# A nanobody against the nucleoside diphosphate kinase regulator

The target was the nucleoside diphosphate kinase regulator of Gammaproteobacteria. The site was mostly helical, with an adjoining loop and strand, and mixed acidic side chains with tyrosines and aliphatic residues.

Target sequence: MKPGVAGGKNMLPKPEIIVSSEDYNQLYALLDTLPDSKTTDLLVDELERAKVVSAEQLPENVVSMYSQVTFTVLSTGKTFTCRLVYPHQAHERDALSILKPVGSAILGLSIGDVIEWPLENNRQTLVRIDRVVAC

Starting nanobody, a 121-residue VHH: QVQLVESGGGVVQPGRSLRLSCAASGFTFSRHAMGWYRQAPGKQRELVASITSRAGRTYYADSVKGRFTISRDNSKNTMYLQMNSLKPEDTAVYYCAKRYFYYSGGPSYVWGQGTQVTVSS

A model of the two together, with the target as the first chain:
């Protein structure tokens, strides 16, 4: 077995994300209520790279706020189905808060997209979007 | 209320430098991308440079690349534009801007009052 390309340097490109103008504005309104943190920095970074479109132009296969999303964490093979919500709704059954790392990471992704997500100890996992049902 | 106040414009000879400042208030400046635009007489307002909230990425119009540098100081709620090697074609009113989006998805902007830059021999 040949020594391959050195591990840790083969980052996947981040997929283009698409966010509705309504979600974009509401998420910035949420951010205005929160202190600076790693969590808010991640969400700001995602919003800054987003292509913003009207709600009418948002494709049905794109994760948006209140979508029911099925995704797989590839490091474990576990599949989850959650509804992406604002933090005050995180108590609801099967809810995934936008402020959780996975919540921020999947916003604006399309079915089939894979994104790298950091774990502790400089490890990474991949998350794949398998299914999106619009609210 | 969002307020943006530009300063630092003036009349200078070609080849000289100016530094523009934009003081921001009424929003969490450190979380928003910002931009400099300019408008010459009889022309449409055009993007000159933009910068992400934490200065990780910048954009420059081709006409100013290598001559202009955008920066920000989030502790002072201030954005800057360093303009070197000025040319008569840079003559314009310069505006700082905060982008937001209409419900319809189109971008819109909150503008400052503008600061005049005139480059003439």

Numbering runs sequentially along each chain and follows no antibody scheme. All structures and outcomes here were predicted by computation, and none was measured at the bench.

At the start, the binder's CDR1 lay against the target from Y28 to D36, CDR2 faced target D41, D45 and E48, and CDR3 reached target S21, Y24, N25 and V52. Each candidate was built on, and compared with, the best design so far, called the template.

## 1. R54→L + S104→D + S108→A

For the R54→L + S104→D + S108→A variant, predicted affinity declined. In the template, R54 of CDR2 formed salt bridges with target D41 and D45, whereas binder S104 only grazed the target and S108 made no lasting contact. The candidate could not be placed reliably. Leucine cannot pair with a carboxylate, which made the lost arginine a likely cause, though it was not isolated.

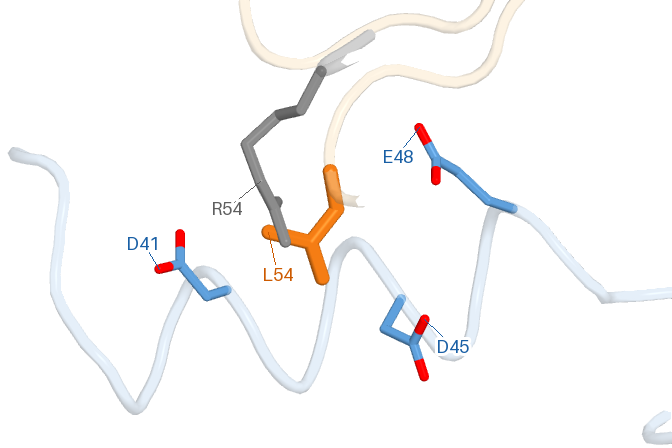
The R54→L edit, with the old side chain in gray, the new one in orange, and target D41, D45 and E48 in blue. Only one of the repeated predictions is pictured each time, with dashes for its possible hydrogen bonds; the text counts only contacts that most of the models share.

## 2. R54→G + G105→S

R54→G + G105→S in the binder was expected to lower affinity sharply. Glycine removed the side chain that paired with the target's aspartates, while serine added one where CDR3 skimmed target S21 and V52 to S54. No dependable pose emerged, so lost charge pairing and a disturbed CDR3 both remained possible explanations.

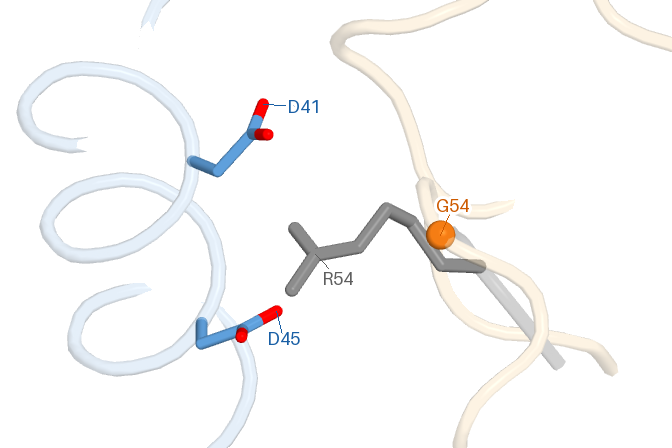
R54→G beside target D41 and D45.

## 3. H32→L + Y103→Q + G105→L

In the H32→L + Y103→Q + G105→L mutant, modelled binding was greatly diminished. Binder H32 had rested against target Y28, and binder Y103 had hydrogen-bonded through its backbone to target S21. The new binding geometry was uncertain. Losing the histidine ring may have mattered, as may putting a bulky leucine where glycine lay close to the target.

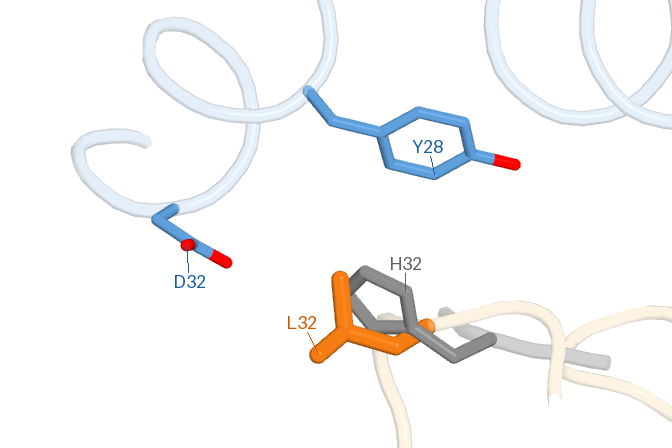
H32→L with target Y28 and D32.

## 4. T52→Y + R54→G

Against the template, T52→Y + R54→G was predicted to bind more weakly. Binder T52 had leaned on target E48, close to the salt bridges made by R54. The candidate had no trustworthy pose, but adding a ring and removing a positive charge plausibly left CDR2 a poorer match for this acidic helix.

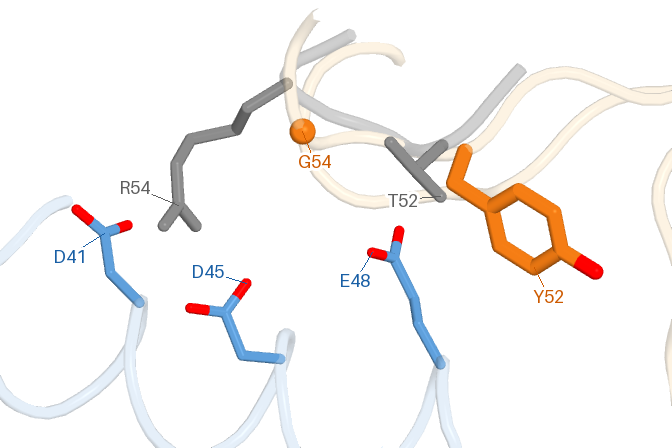
T52→Y + R54→G with target D41, D45 and E48.

## 5. Y102→R

Binding was computed for Y102→R, and the edit helped, making this candidate the template. Tyrosine and arginine made the same backbone hydrogen bond to target S21, so the contacts did not explain the gain. A longer-range attraction between the added positive charge and the acidic target was one possibility.

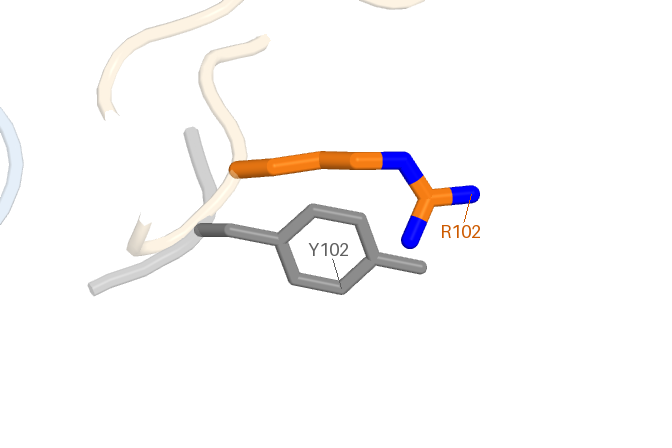
Y102→R, with no target residue near enough to be drawn.

## 6. R31→F + R57→Y + R99→Y

For the R31→F + R57→Y + R99→Y variant, predicted affinity fell steeply. Binder R31 had formed a salt bridge with target D36, hydrogen-bonded to the target backbone at L31, L34 and P35, and lain against target L31 and V44. Binder R57 had only brushed the surface, and R99 had contacted target M1.

No reliable complex was obtained. Phenylalanine offers neither charge nor side-chain hydrogen bonds, so position 31 was a natural suspect, although all three arginines went together.

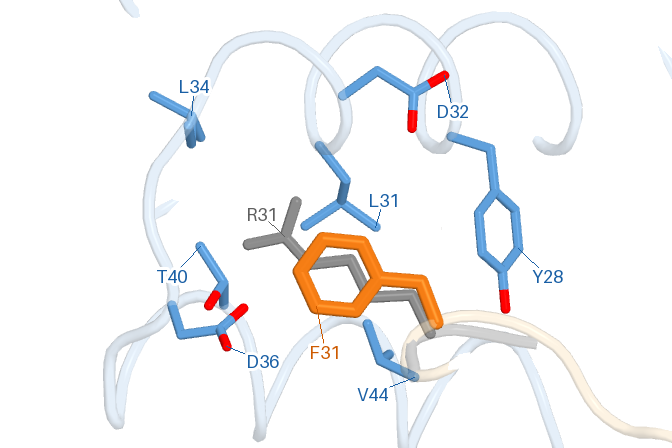
R31→F, overlaid on the earlier design's pose, among target residues including Y28, L31, L34, D36 and V44.

## 7. A33→V + F101→Y + S104→D

A33→V + F101→Y + S104→D was expected to leave affinity about the same, and the edits were not carried forward. Like phenylalanine, tyrosine at 101 sat against target Y24 and V52 and kept the backbone hydrogen bond to target N25, suggesting that either ring could serve. The valine gained packing against target E48, while the aspartate stayed at the margin, near target S54 and Q57.

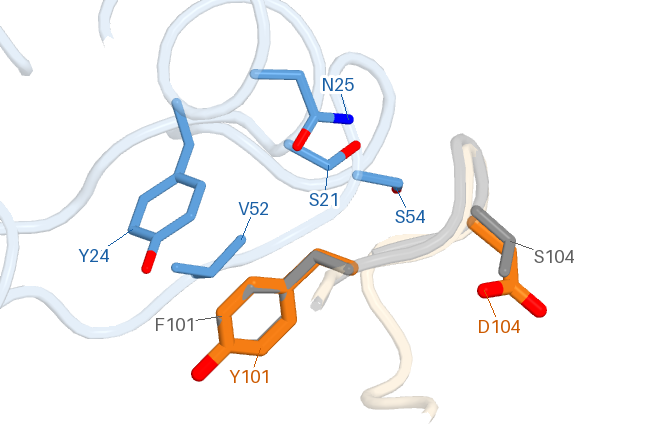
F101→Y + S104→D with target S21, Y24, N25, V52 and S54.

## 8. R54→Y + S104→G

The R54→Y + S104→G mutant showed diminished binding in the model. Tyrosine lay against target D41 and D45 but could not form salt bridges. In CDR3, R102 and Y103 lost their backbone hydrogen bonds to target S21, perhaps because glycine loosened the loop. Binder R57 gained a salt bridge to target D45 and binder Y103 met target E22, apparently without making up the difference.

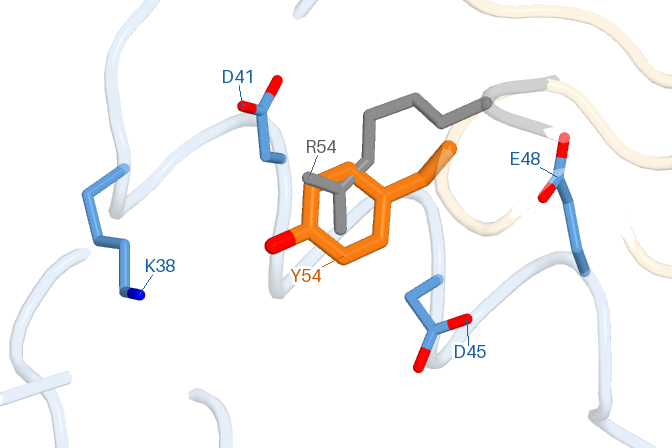
R54→Y with target K38, D41, D45 and E48.

## 9. R31→K + Y103→S

Compared with the template, R31→K + Y103→S was predicted to bind more strongly, and both edits were kept. Lysine preserved most of arginine's contacts, including the salt bridge to target D36, giving up only the hydrogen bond to the backbone of target P35. Serine at 103 retained the main-chain bond to target S21.

Nearby, binder S30 gained a hydrogen bond to target D36, as did binder H32 to target D32. The slimmer lysine may have let CDR1 settle better, though the serine could also have contributed.

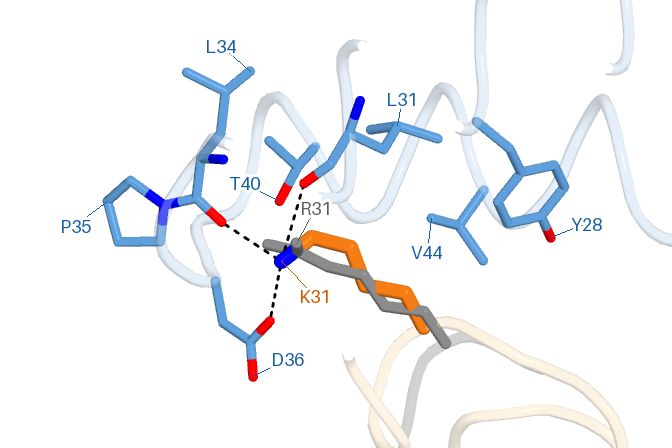
R31→K among target residues including Y28, L31, L34, P35 and D36.

## 10. T52→Y + R102→S

Binding was modelled for T52→Y + R102→S, and the pair hurt it. Tyrosine still pressed against target E48, serine kept the backbone bond to target S21, and binder T28 even gained a hydrogen bond to the backbone of target D32. The contacts thus offered no explanation, although the loss fitted the idea that positive charge at 102 was useful.

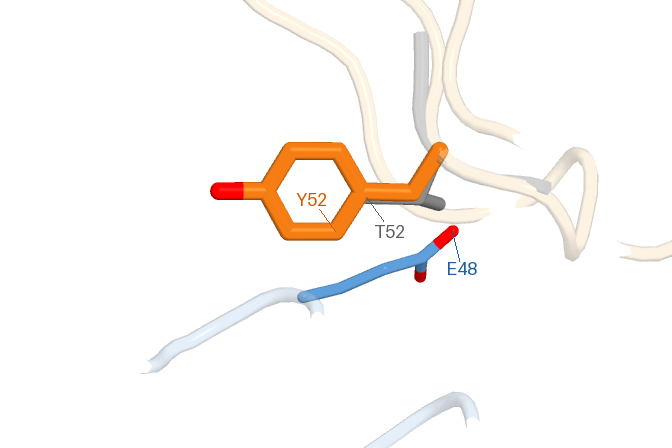
T52→Y next to target E48.

## 11. S30→N + H32→Y + S104→Q

For the S30→N + H32→Y + S104→Q variant, computed affinity dropped a long way. Binder S30 and H32 had hydrogen-bonded to target D36 and D32, respectively, while binder S104 was peripheral. Larger side chains might have upset that CDR1 arrangement, but without a credible pose the glutamine could not be ruled out.

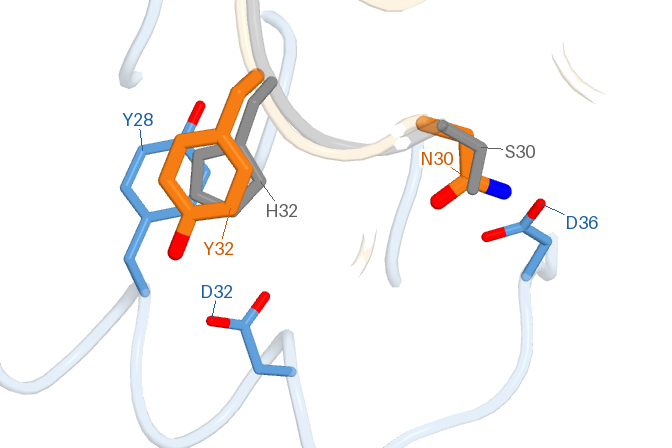
H32→Y + S30→N, superposed on the earlier design's pose, with target Y28, D32 and D36.

## 12. T52→N + R54→N

T52→N + R54→N in the binder was expected to lower affinity greatly. Asparagine at 52 hydrogen-bonded to target E48, but the one at 54 made no stable contact, forfeiting arginine's packing and salt bridge with target D41. The binder also shifted. A short, neutral amide probably lacked both the reach and the charge needed at 54.

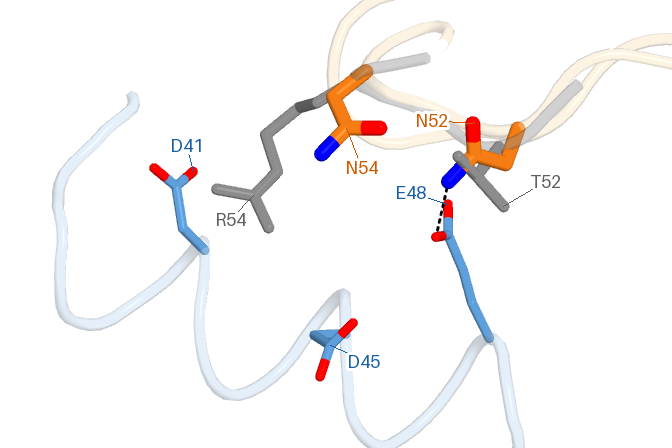
T52→N + R54→N with target D41, D45 and E48.

## 13. F101→S

In the F101→S mutant, predicted binding was severely diminished. Serine kept the backbone bond to target N25 and touched target S21 and Y24, but the contact with target V52 disappeared and the pose moved. This lone edit suggested that a ring spanning target Y24 and V52 helped hold CDR3 in place.

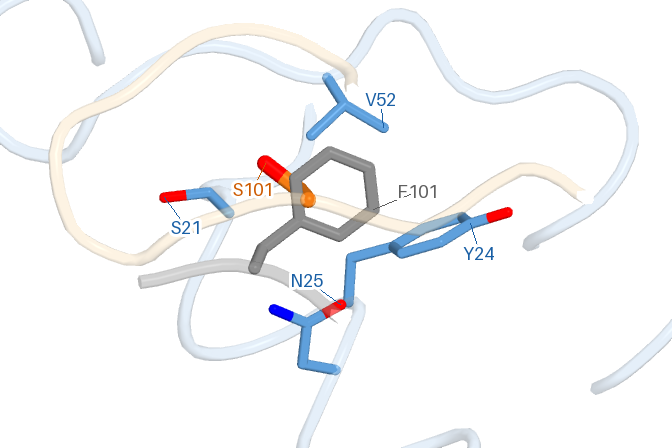
F101→S with target S21, Y24, N25 and V52.

## 14. K31→R + T52→S

Relative to the template, K31→R + T52→S gave weaker modelled binding. Arginine regained the bond to the backbone of target P35, but binder S30 and H32 lost their hydrogen bonds to target D36 and D32. That mirrored candidate 9 and supported lysine as the better fit for CDR1. Serine at 52, lacking threonine's methyl group, scarcely reached target E48 and may have added to the loss.

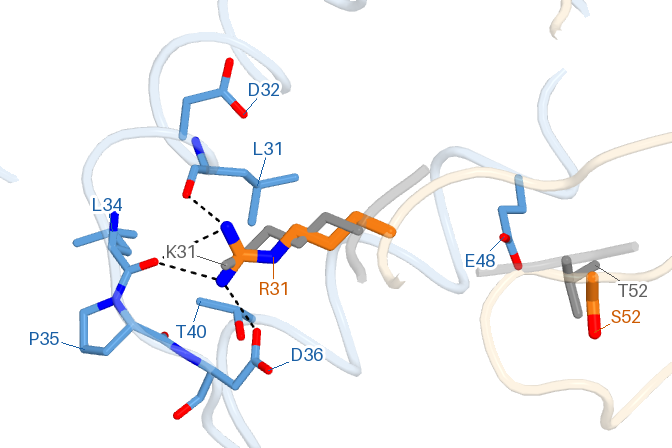
K31→R + T52→S with target residues including D32, P35, D36 and E48.

## 15. S53→L + F101→E

Binding was computed for S53→L + F101→E, and the edits hurt it badly. Binder S53 had held target E48 through both backbone and hydroxyl, and leucine has no hydroxyl to offer. Glutamate replaced the ring against target Y24 and V52 with a charge that is costly to bury. Either change could have been responsible, and the candidate found no convincing pose.

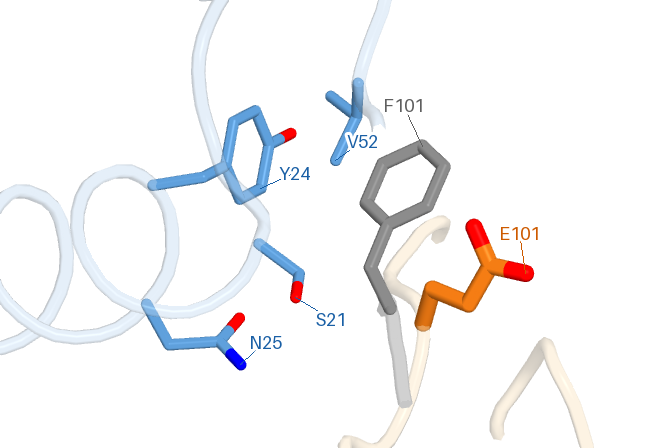
F101→E, laid onto the earlier design's pose, with target S21, Y24, N25 and V52.

## 16. S104→M

For the S104→M variant, predicted affinity declined sharply. Serine had only skimmed target S54 and Q57, and methionine made no persistent contact, so the contacts hardly accounted for so large an effect. A long hydrophobic side chain may have altered the preferred shape of CDR3.

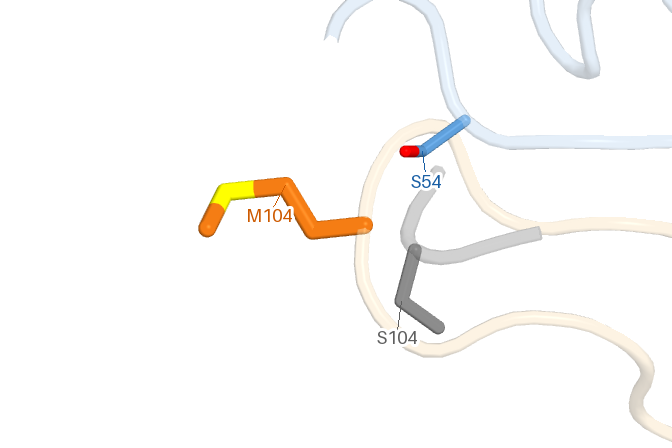
S104→M near target S54.

## 17. S30→H + T52→K + S104→D

S30→H + T52→K + S104→D was expected to raise affinity, and this candidate became the template. Histidine kept the hydrogen bond to target D36 and added packing against it. Lysine lay against target E48, a plausible charge match although no salt bridge appeared, and the aspartate remained peripheral.

Binder T28 gained a hydrogen bond to the backbone of target D32, while binder K31 lost its salt bridge to target D36. The net gain could not be assigned to any one edit.

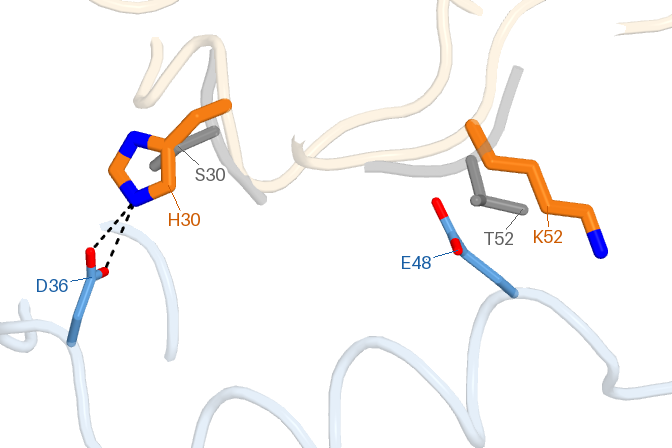
S30→H + T52→K with target D36 and E48.

## The best design and what the target favored

Candidate 17 was the best overall, with far better predicted binding than the start. It carried S30→H + R31→K + T52→K + Y102→R + Y103→S + S104→D, and its interface was modelled with confidence.

Final sequence: QVQLVESGGGVVQPGRSLRLSCAASGFTFHKHAMGWYRQAPGKQRELVASIKSRAGRTYYADSVKGRFTISRDNSKNTMYLQMNSLKPEDTAVYYCAKRYFRSDGGPSYVWGQGTQVTVSS

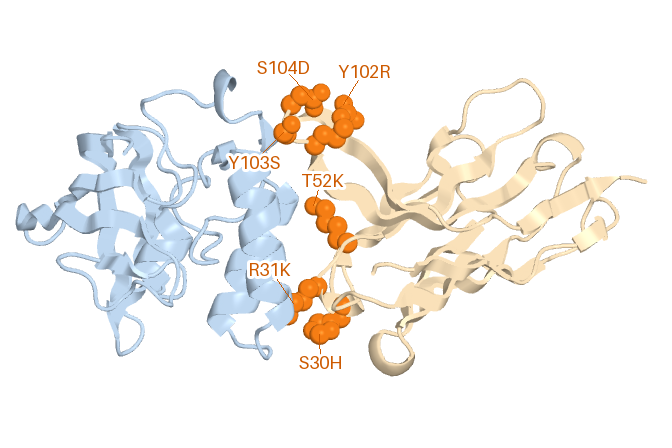
The whole final complex, with the target in pale blue, the binder in pale orange, and side chains that differ from the start as orange spheres.

In CDR1, the predictions favored polar side chains at 28, 30 and 32 that could hydrogen-bond to target D32 and D36, with binder H32 also resting on target Y28. At 31 they favored lysine, which bonded to the target backbone at L31 and L34. In CDR2, they favored arginine at 54 for target D41 and D45, with serine at 53 and lysine at 52 against target E48. Every candidate that replaced R54 fared worse, though each carried other edits too.

In CDR3, the predictions favored an aromatic ring at 101 against target Y24 and V52. Positions 102 and 103 held target S21 through their backbones, with arginine preferred at 102 and serine sufficient at 103. Position 104 suited a short polar residue, serine or aspartate. The models argued against a long side chain at 104, against losing the ring at 101, and against trading the basic residues that faced this acidic surface for neutral ones.